The target is elongation factor P from Spirochaetota.

Target sequence: MIKAGAIEKGHCLLIKGDPYLVTEREFVNPGKGAAFSRVKLKNLKTGQVLKETIKTSETVEEADVYDRQVQYLYQDGEAVHVMDTDTYEQFEVPMAGLEEKLQYIKEGETYTLVIWNEQPIDIKLPTKIVYEVTEAPDAVKGDTVTGATKMVTIETGVQVKVPIFIKTGERIMVNTETGEYVERVNS

Starting minibinder: GESPEQRRLRRELREVLEEMARSKNRKARRVAKMLMEILKKPLTKEQLKYLLRFARRLMRKFQ

The two are predicted to dock like this:
Amino acid sequence: MIKAGAIEKGHCLLIKGDPYLVTEREFVNPGKGAAFSRVKLKNLKTGQVLKETIKTSETVEEADVYDRQVQYLYQDGEAVHVMDTDTYEQFEVPMAGLEEKLQYIKEGETYTLVIWNEQPIDIKLPTKIVYEVTEAPDAVKGDTVTGATKMVTIETGVQVKVPIFIKTGERIMVNTETGEYVERVNS
Amino acid sequence: GESPEQRRLRRELREVLEEMARSKNRKARRVAKMLMEILKKPLTKEQLKYLLRFARRLMRKFQ
Repeated sequence: MIKAGAIEKGHCLLIKGDPYLVTEREFVNPGKGAAFSRVKLKNLKTGQVLKETIKTSETVEEADVYDRQVQYLYQDGEAVHVMDTDTYEQFEVPMAGLEEKLQYIKEGETYTLVIWNEQPIDIKLPTKIVYEVTEAPDAVKGDTVTGATKMVTIETGVQVKVPIFIKTGERIMVNTETGEYVERVNS
Repeated sequence: GESPEQRRLRRELREVLEEMARSKNRKARRVAKMLMEILKKPLTKEQLKYLLRFARRLMRKFQ
């Protein structure tokens, strides 16, 4: 239990049985009437956003949410399997609802696993990750169009639209939220 | 260093990983290679227990 006046960005609250992350917080002390907290909340299971106004003297239940730093092991048709980088405890992250982000997981990166009630509910990827290009078609000789693009395959098997000058074996930075090429990375 | 129990767990884990490295399943072979690299580090008894339990479970899954 936490008083609303003590709520801060980064706290996790249990509201109607779901875990919510406080993403924004404003303390309001009017010259007349009770002080209150305005909070912007994100449902950690659904991603839905909620805004609440709560008197600072009221209490709210905290959600038992914690993070683990994990590395990728493998995936099957139902889940991505990860391992805590310190304890080596293993977790299964269900693919349902996470398919788009999970296609960008690779070896060599550390991810943040979000756990609620001892169950993985989300995995956070860095917004930008560097990938090796494993297959790139050759550029057409004589192509003079500035900004021409082509599709390449990165080490995870995902296809990414890139400038035509990108070659197999090069490293590129990709935005894991949009799937877009950001820049070529010199080794 | 290691206690007798840690040495026993490490030996058992290595045996499972060596069998897993010969698996027909590519995922099992890749995970075995990864865990072999981890096995080169100093590891606590609890870390070895987590790894051994995982390796045995994975072997049963990919038989």

All structures and binding outcomes here come from prediction rather than measurement.

## Variant 1: L51E

Compared with the starting binder, L51E produces equivalent predicted binding. In the binder's third helix, Leu51 packs against target Tyr88, whereas Glu51 hydrogen-bonds to target Gln90. Binder Gln47 loses its hold on target Asp86 and Tyr88, while binder Ile38 picks up target Met83. Gains and losses appear to cancel, and the starting binder remains the working design.

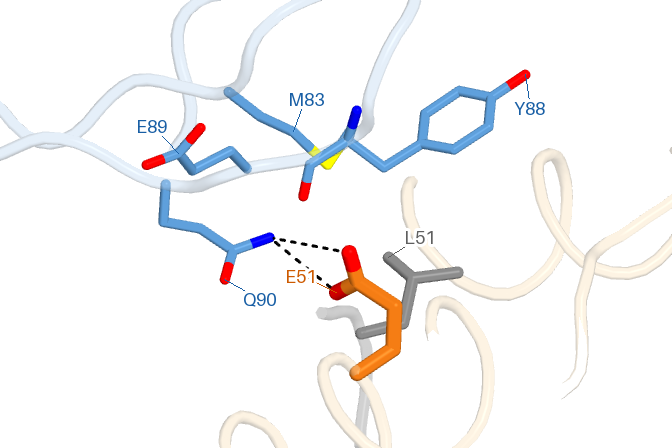
L51E beside target Met83, Tyr88, Glu89 and Gln90, with the old side chain gray, the new one orange and target residues blue. Throughout, dashed lines are the polar contacts of just the one model drawn; the text follows the consensus of the predictions, so the two can differ.

## Variant 2: L51F/F54Y/K61A

The predicted effect of L51F/F54Y/K61A on binding is severely detrimental. In the working design, these third-helix positions pack against target Tyr88, cover Leu73, Tyr74 and Gln90, and form a salt bridge with Asp76, respectively. The variant cannot be placed reliably on the target, so the responsible swap is unknown, and all three are dropped.

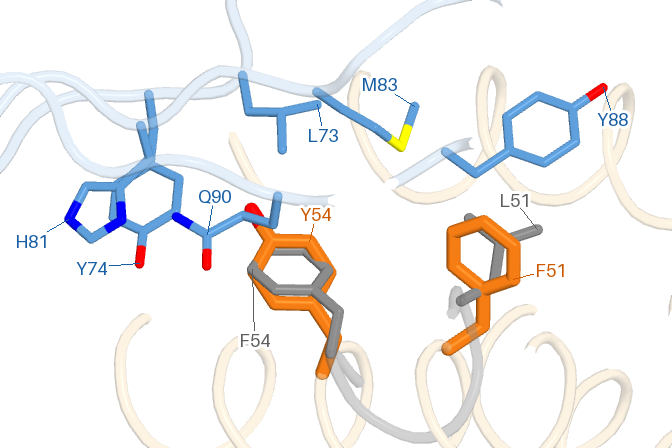
L51F and F54Y with target Leu73, Tyr74, His81, Met83, Tyr88 and Gln90.

## Variant 3: F54K

For F54K, the computed verdict is an equivalent binder. Lys54 keeps the contact with target Gln90 but gives up the ring's packing on Leu73 and Tyr74. Binder Val31 now reaches target Leu73 and binder Ile38 reaches Met83, which may compensate. The working design keeps Phe54.

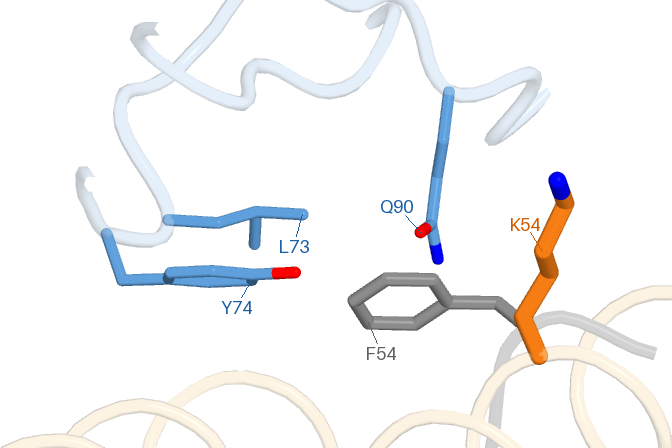
F54K with target Leu73, Tyr74 and Gln90.

## Variant 4: K27F

With K27F, predicted binding comes out about equal to that of the working design. Lys27, in the binder's second helix, hydrogen-bonds to the backbone of target Gln75, while phenylalanine finds no lasting partner. That bond seems dispensable, but the swap is not retained.

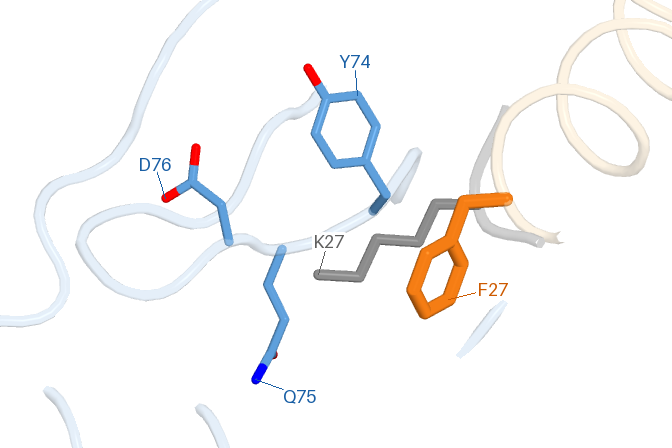
K27F near target Tyr74, Gln75 and Asp76.

## Variant 5: V31F/Q47D/F54A

With V31F/Q47D/F54A included, the binder is expected to fall far short of the working design. Binder Val31 and Phe54 ordinarily share target Tyr74, and binder Gln47 bonds to the backbone of target Asp86. The variant yields no trustworthy complex and is discarded. Crowding at 31, a carboxylate near Asp86 and lost packing at 54 are all possible causes.

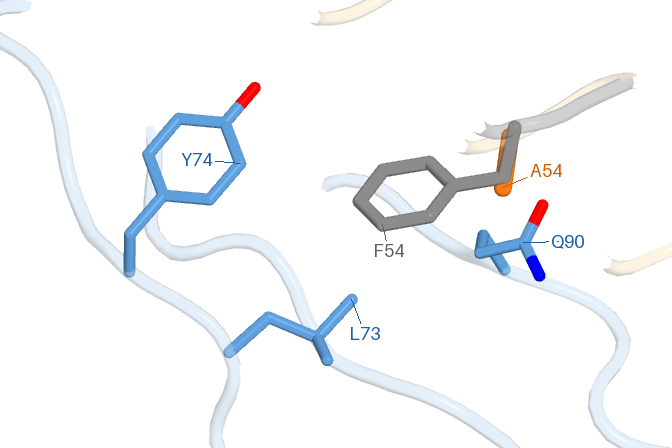
F54A, laid onto the earlier design's pose, with target Leu73, Tyr74 and Gln90.

## Variant 6: F62Y

On assessment of F62Y, the binder is predicted to outperform the working design. Phe62, near the end of the third helix, packs against target Tyr74, yet Tyr62 only grazes it. The added hydroxyl makes the ring more polar, but the contacts do not explain the gain. This variant becomes the working design.

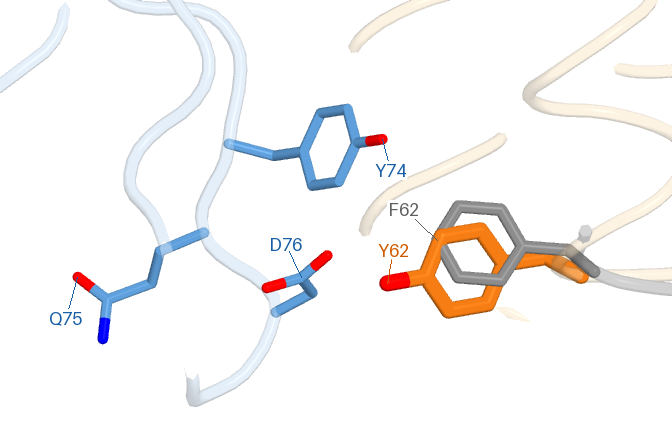
F62Y near target Tyr74, Gln75 and Asp76.

## Variant 7: R30T/M34I/Y50H

Relative to the working design, R30T/M34I/Y50H produces looser predicted binding. Binder Arg30 forms a salt bridge with target Glu107, which the short, neutral threonine cannot replace. Ile34 keeps target Leu73 but trades Glu107 for Gly108. His50 retains target Glu89 while losing Tyr88 and a backbone hydrogen bond to Gln90. Any of these losses could contribute, and the set is not kept.

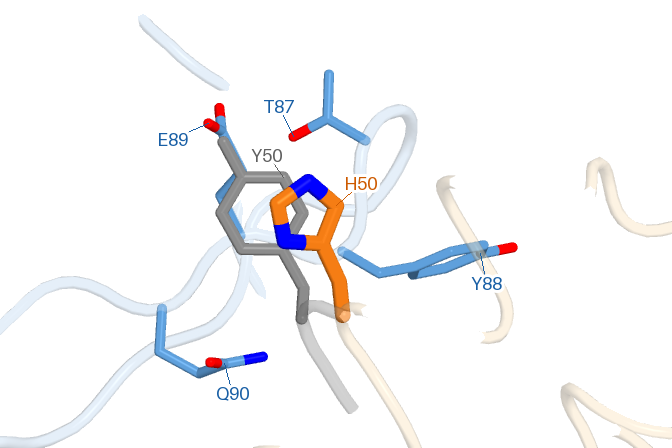
Y50H with target Thr87, Tyr88, Glu89 and Gln90.

## Variant 8: I38A/Y50W/R57L

The modelled effect of I38A/Y50W/R57L on binding is strongly unfavorable. Binder Ile38 and Tyr50 both rest on target Tyr88, while binder Arg57 only brushes Gln90. Shrinking one partner of Tyr88 and enlarging another might spoil the fit, but no dependable binding arrangement emerges to test this. The working design stands.

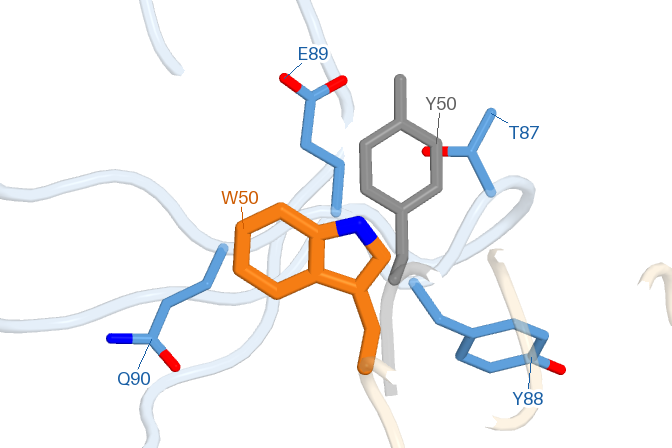
Y50W with target Thr87, Tyr88, Glu89 and Gln90.

## Variant 9: Y50E

For Y50E, the predicted verdict is an improved binder. Glu50 preserves the packing against target Tyr88 and Glu89 and hydrogen-bonds to Gln90, where Tyr50 had a backbone-mediated bond. Binder Arg57 now bonds to Gln90 as well. A slimmer, flexible side chain may let polar groups gather around this glutamine, whose amide can both donate and accept hydrogen bonds. Y50E joins the working design.

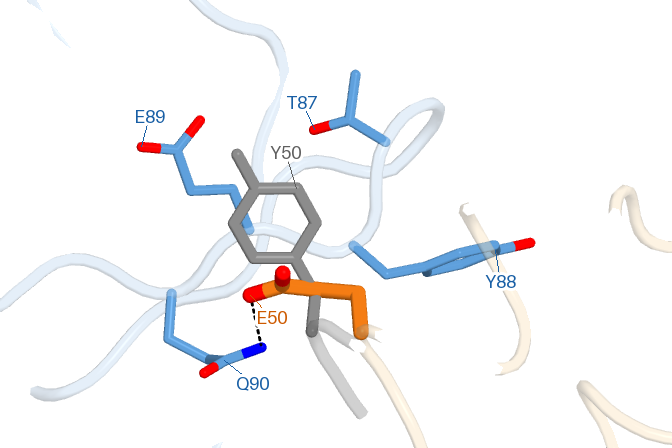
Y50E with target Thr87, Tyr88, Glu89 and Gln90.

## Variant 10: M34I/L35F/E50N

With M34I/L35F/E50N, computed binding comes out level with the working design. The second-helix swaps keep their target partners, Leu73 for position 34 and Met83 for position 35. Asn50 still packs on target Tyr88 and Glu89 but bonds to the Thr87 backbone instead of Gln90. Binder Arg57 also releases Gln90, while binder Val31 gains Tyr74, perhaps offsetting the loss. None of the swaps is carried forward.

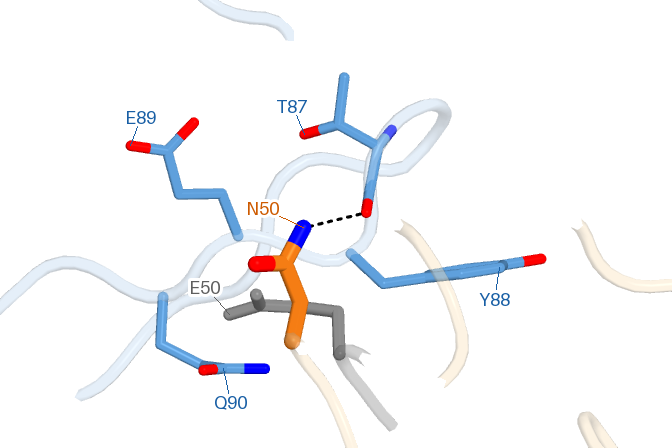
E50N with target Thr87, Tyr88, Glu89 and Gln90.

## Variant 11: L35F

Carrying L35F alone, the binder is expected to underperform the working design. Phe35 adds target Leu73 to the Met83 contact that leucine makes, but binder Glu50 and Arg57 both lose their hydrogen bonds to target Gln90. The larger ring may shift the third helix, at a cost that the accompanying swaps in variant 10 perhaps masked. Leu35 stays.

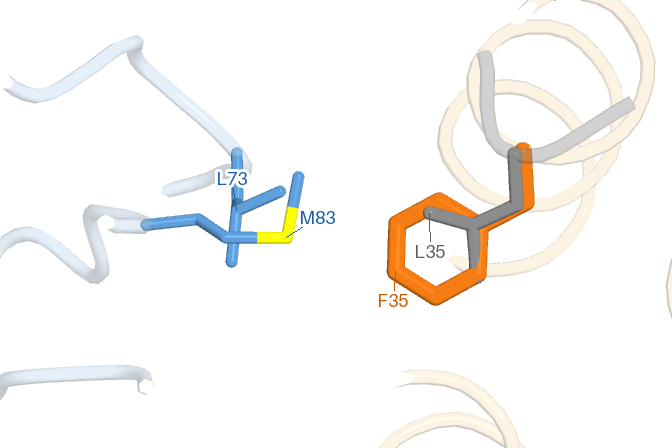
L35F with target Leu73 and Met83.

## Variant 12: K24G/K27N/M34I

Assessed with K24G/K27N/M34I, the binder outperforms the working design in prediction. Loop position 24 makes no stable target contact as either lysine or glycine. Asn27 keeps target Tyr74 but gives up the Gln75 backbone bond, and Ile34 packs on target Leu73 as methionine does. Elsewhere, binder Val31 gains target Tyr74 and binder Phe54 gains Met83, suggesting that the helices sit more snugly. No single swap can be credited, and all three enter the working design.

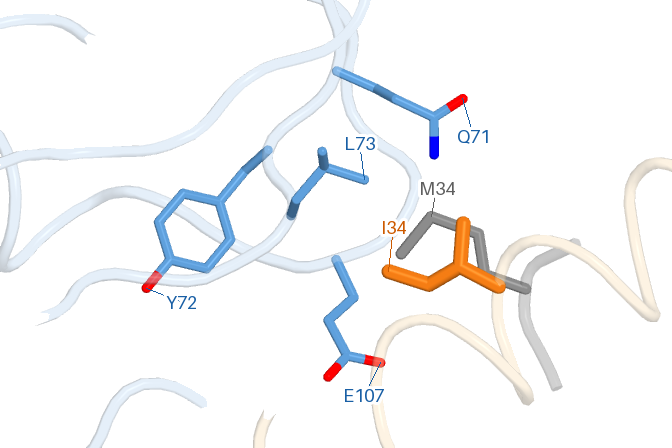
M34I with target Gln71, Tyr72, Leu73 and Glu107.

## Variant 13: E50Y

Set against the working design, E50Y produces weaker predicted binding. Restoring tyrosine replaces the packing on target Tyr88 and Glu89 and the bond to Gln90 with glancing contacts at Thr87 and Gln90. Binder Phe54 also loses target Met83. As in variant 9, the ring seems to fit less well than glutamate, which is retained.

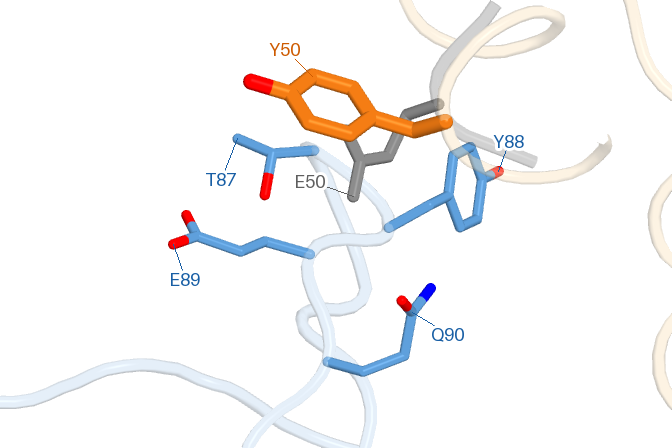
E50Y with target Thr87, Tyr88, Glu89 and Gln90.

## Variant 14: K61I

The predicted effect of K61I on binding is neutral. Binder Lys61, which initially formed a salt bridge with target Asp76, now only skims Tyr74, Asp76 and His81. Isoleucine makes no persistent contact, so little appears to be at stake here. The working design is unchanged.

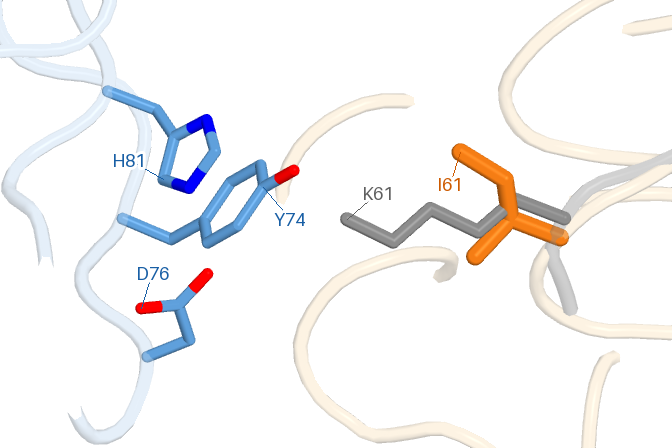
K61I near target Tyr74, Asp76 and His81.

## Variant 15: E50R

For E50R, the modelled verdict is a comparable binder. Arg50 keeps the packing on target Tyr88 and Glu89 and, like Asn50, bonds to the Thr87 backbone instead of Gln90. Binder Phe54 loses target Met83. Tolerance of a charge reversal suggests that fit and hydrogen bonding matter more here than charge. Glu50 remains.

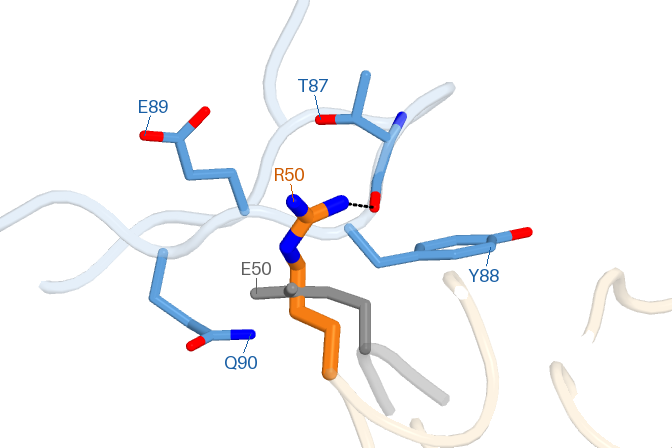
E50R with target Thr87, Tyr88, Glu89 and Gln90.

## What the target favors

The best design is variant 12, which carries K24G/K27N/M34I/Y50E/F62Y. It has a confidently modelled interface and is predicted to bind far better than the starting binder.

Final sequence: GESPEQRRLRRELREVLEEMARSGNRNARRVAKILMEILKKPLTKEQLKELLRFARRLMRKYQ

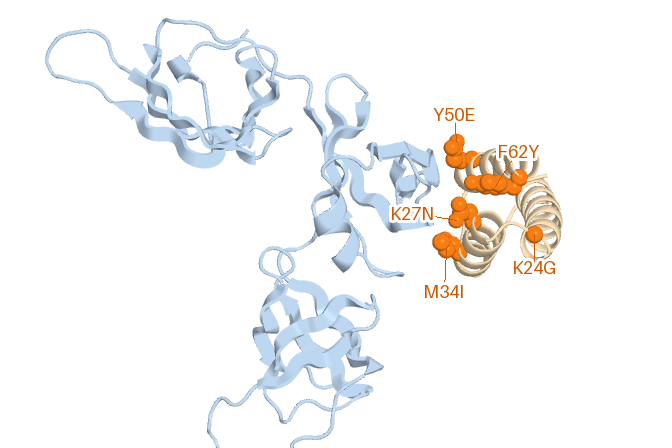
The whole final complex, with the target pale blue, the binder pale orange and side chains that differ from the start as orange spheres.

The predictions favor a largely hydrophobic face laid across the target's strands. Binder Val31 meets target Tyr74, Ile34 meets Leu73, and Leu35 meets Met83, while binder Ile38, Leu43 and Leu51 gather on target Tyr88. Binder Phe54 spans target Leu73, Met83 and Gln90. Within this face, Lys54 and Glu51 are each tolerated in the starting binder.

Polar contacts complete the site. Binder Arg30 pairs with target Glu107 and the Leu73 backbone, Gln47 bonds to the target's Asp86 backbone, and Glu50 and Arg57 share target Gln90. At binder position 50, the predictions prefer a non-aromatic, hydrogen-bonding side chain of either charge. Tyrosine is favored over phenylalanine at 62, for unclear reasons, while positions 27 and 61 seem permissive.

The predictions argue against a ring at 50 and against phenylalanine introduced alone at 35. They also counsel caution in changing several packing residues together, since the largest computed losses all come from such combinations.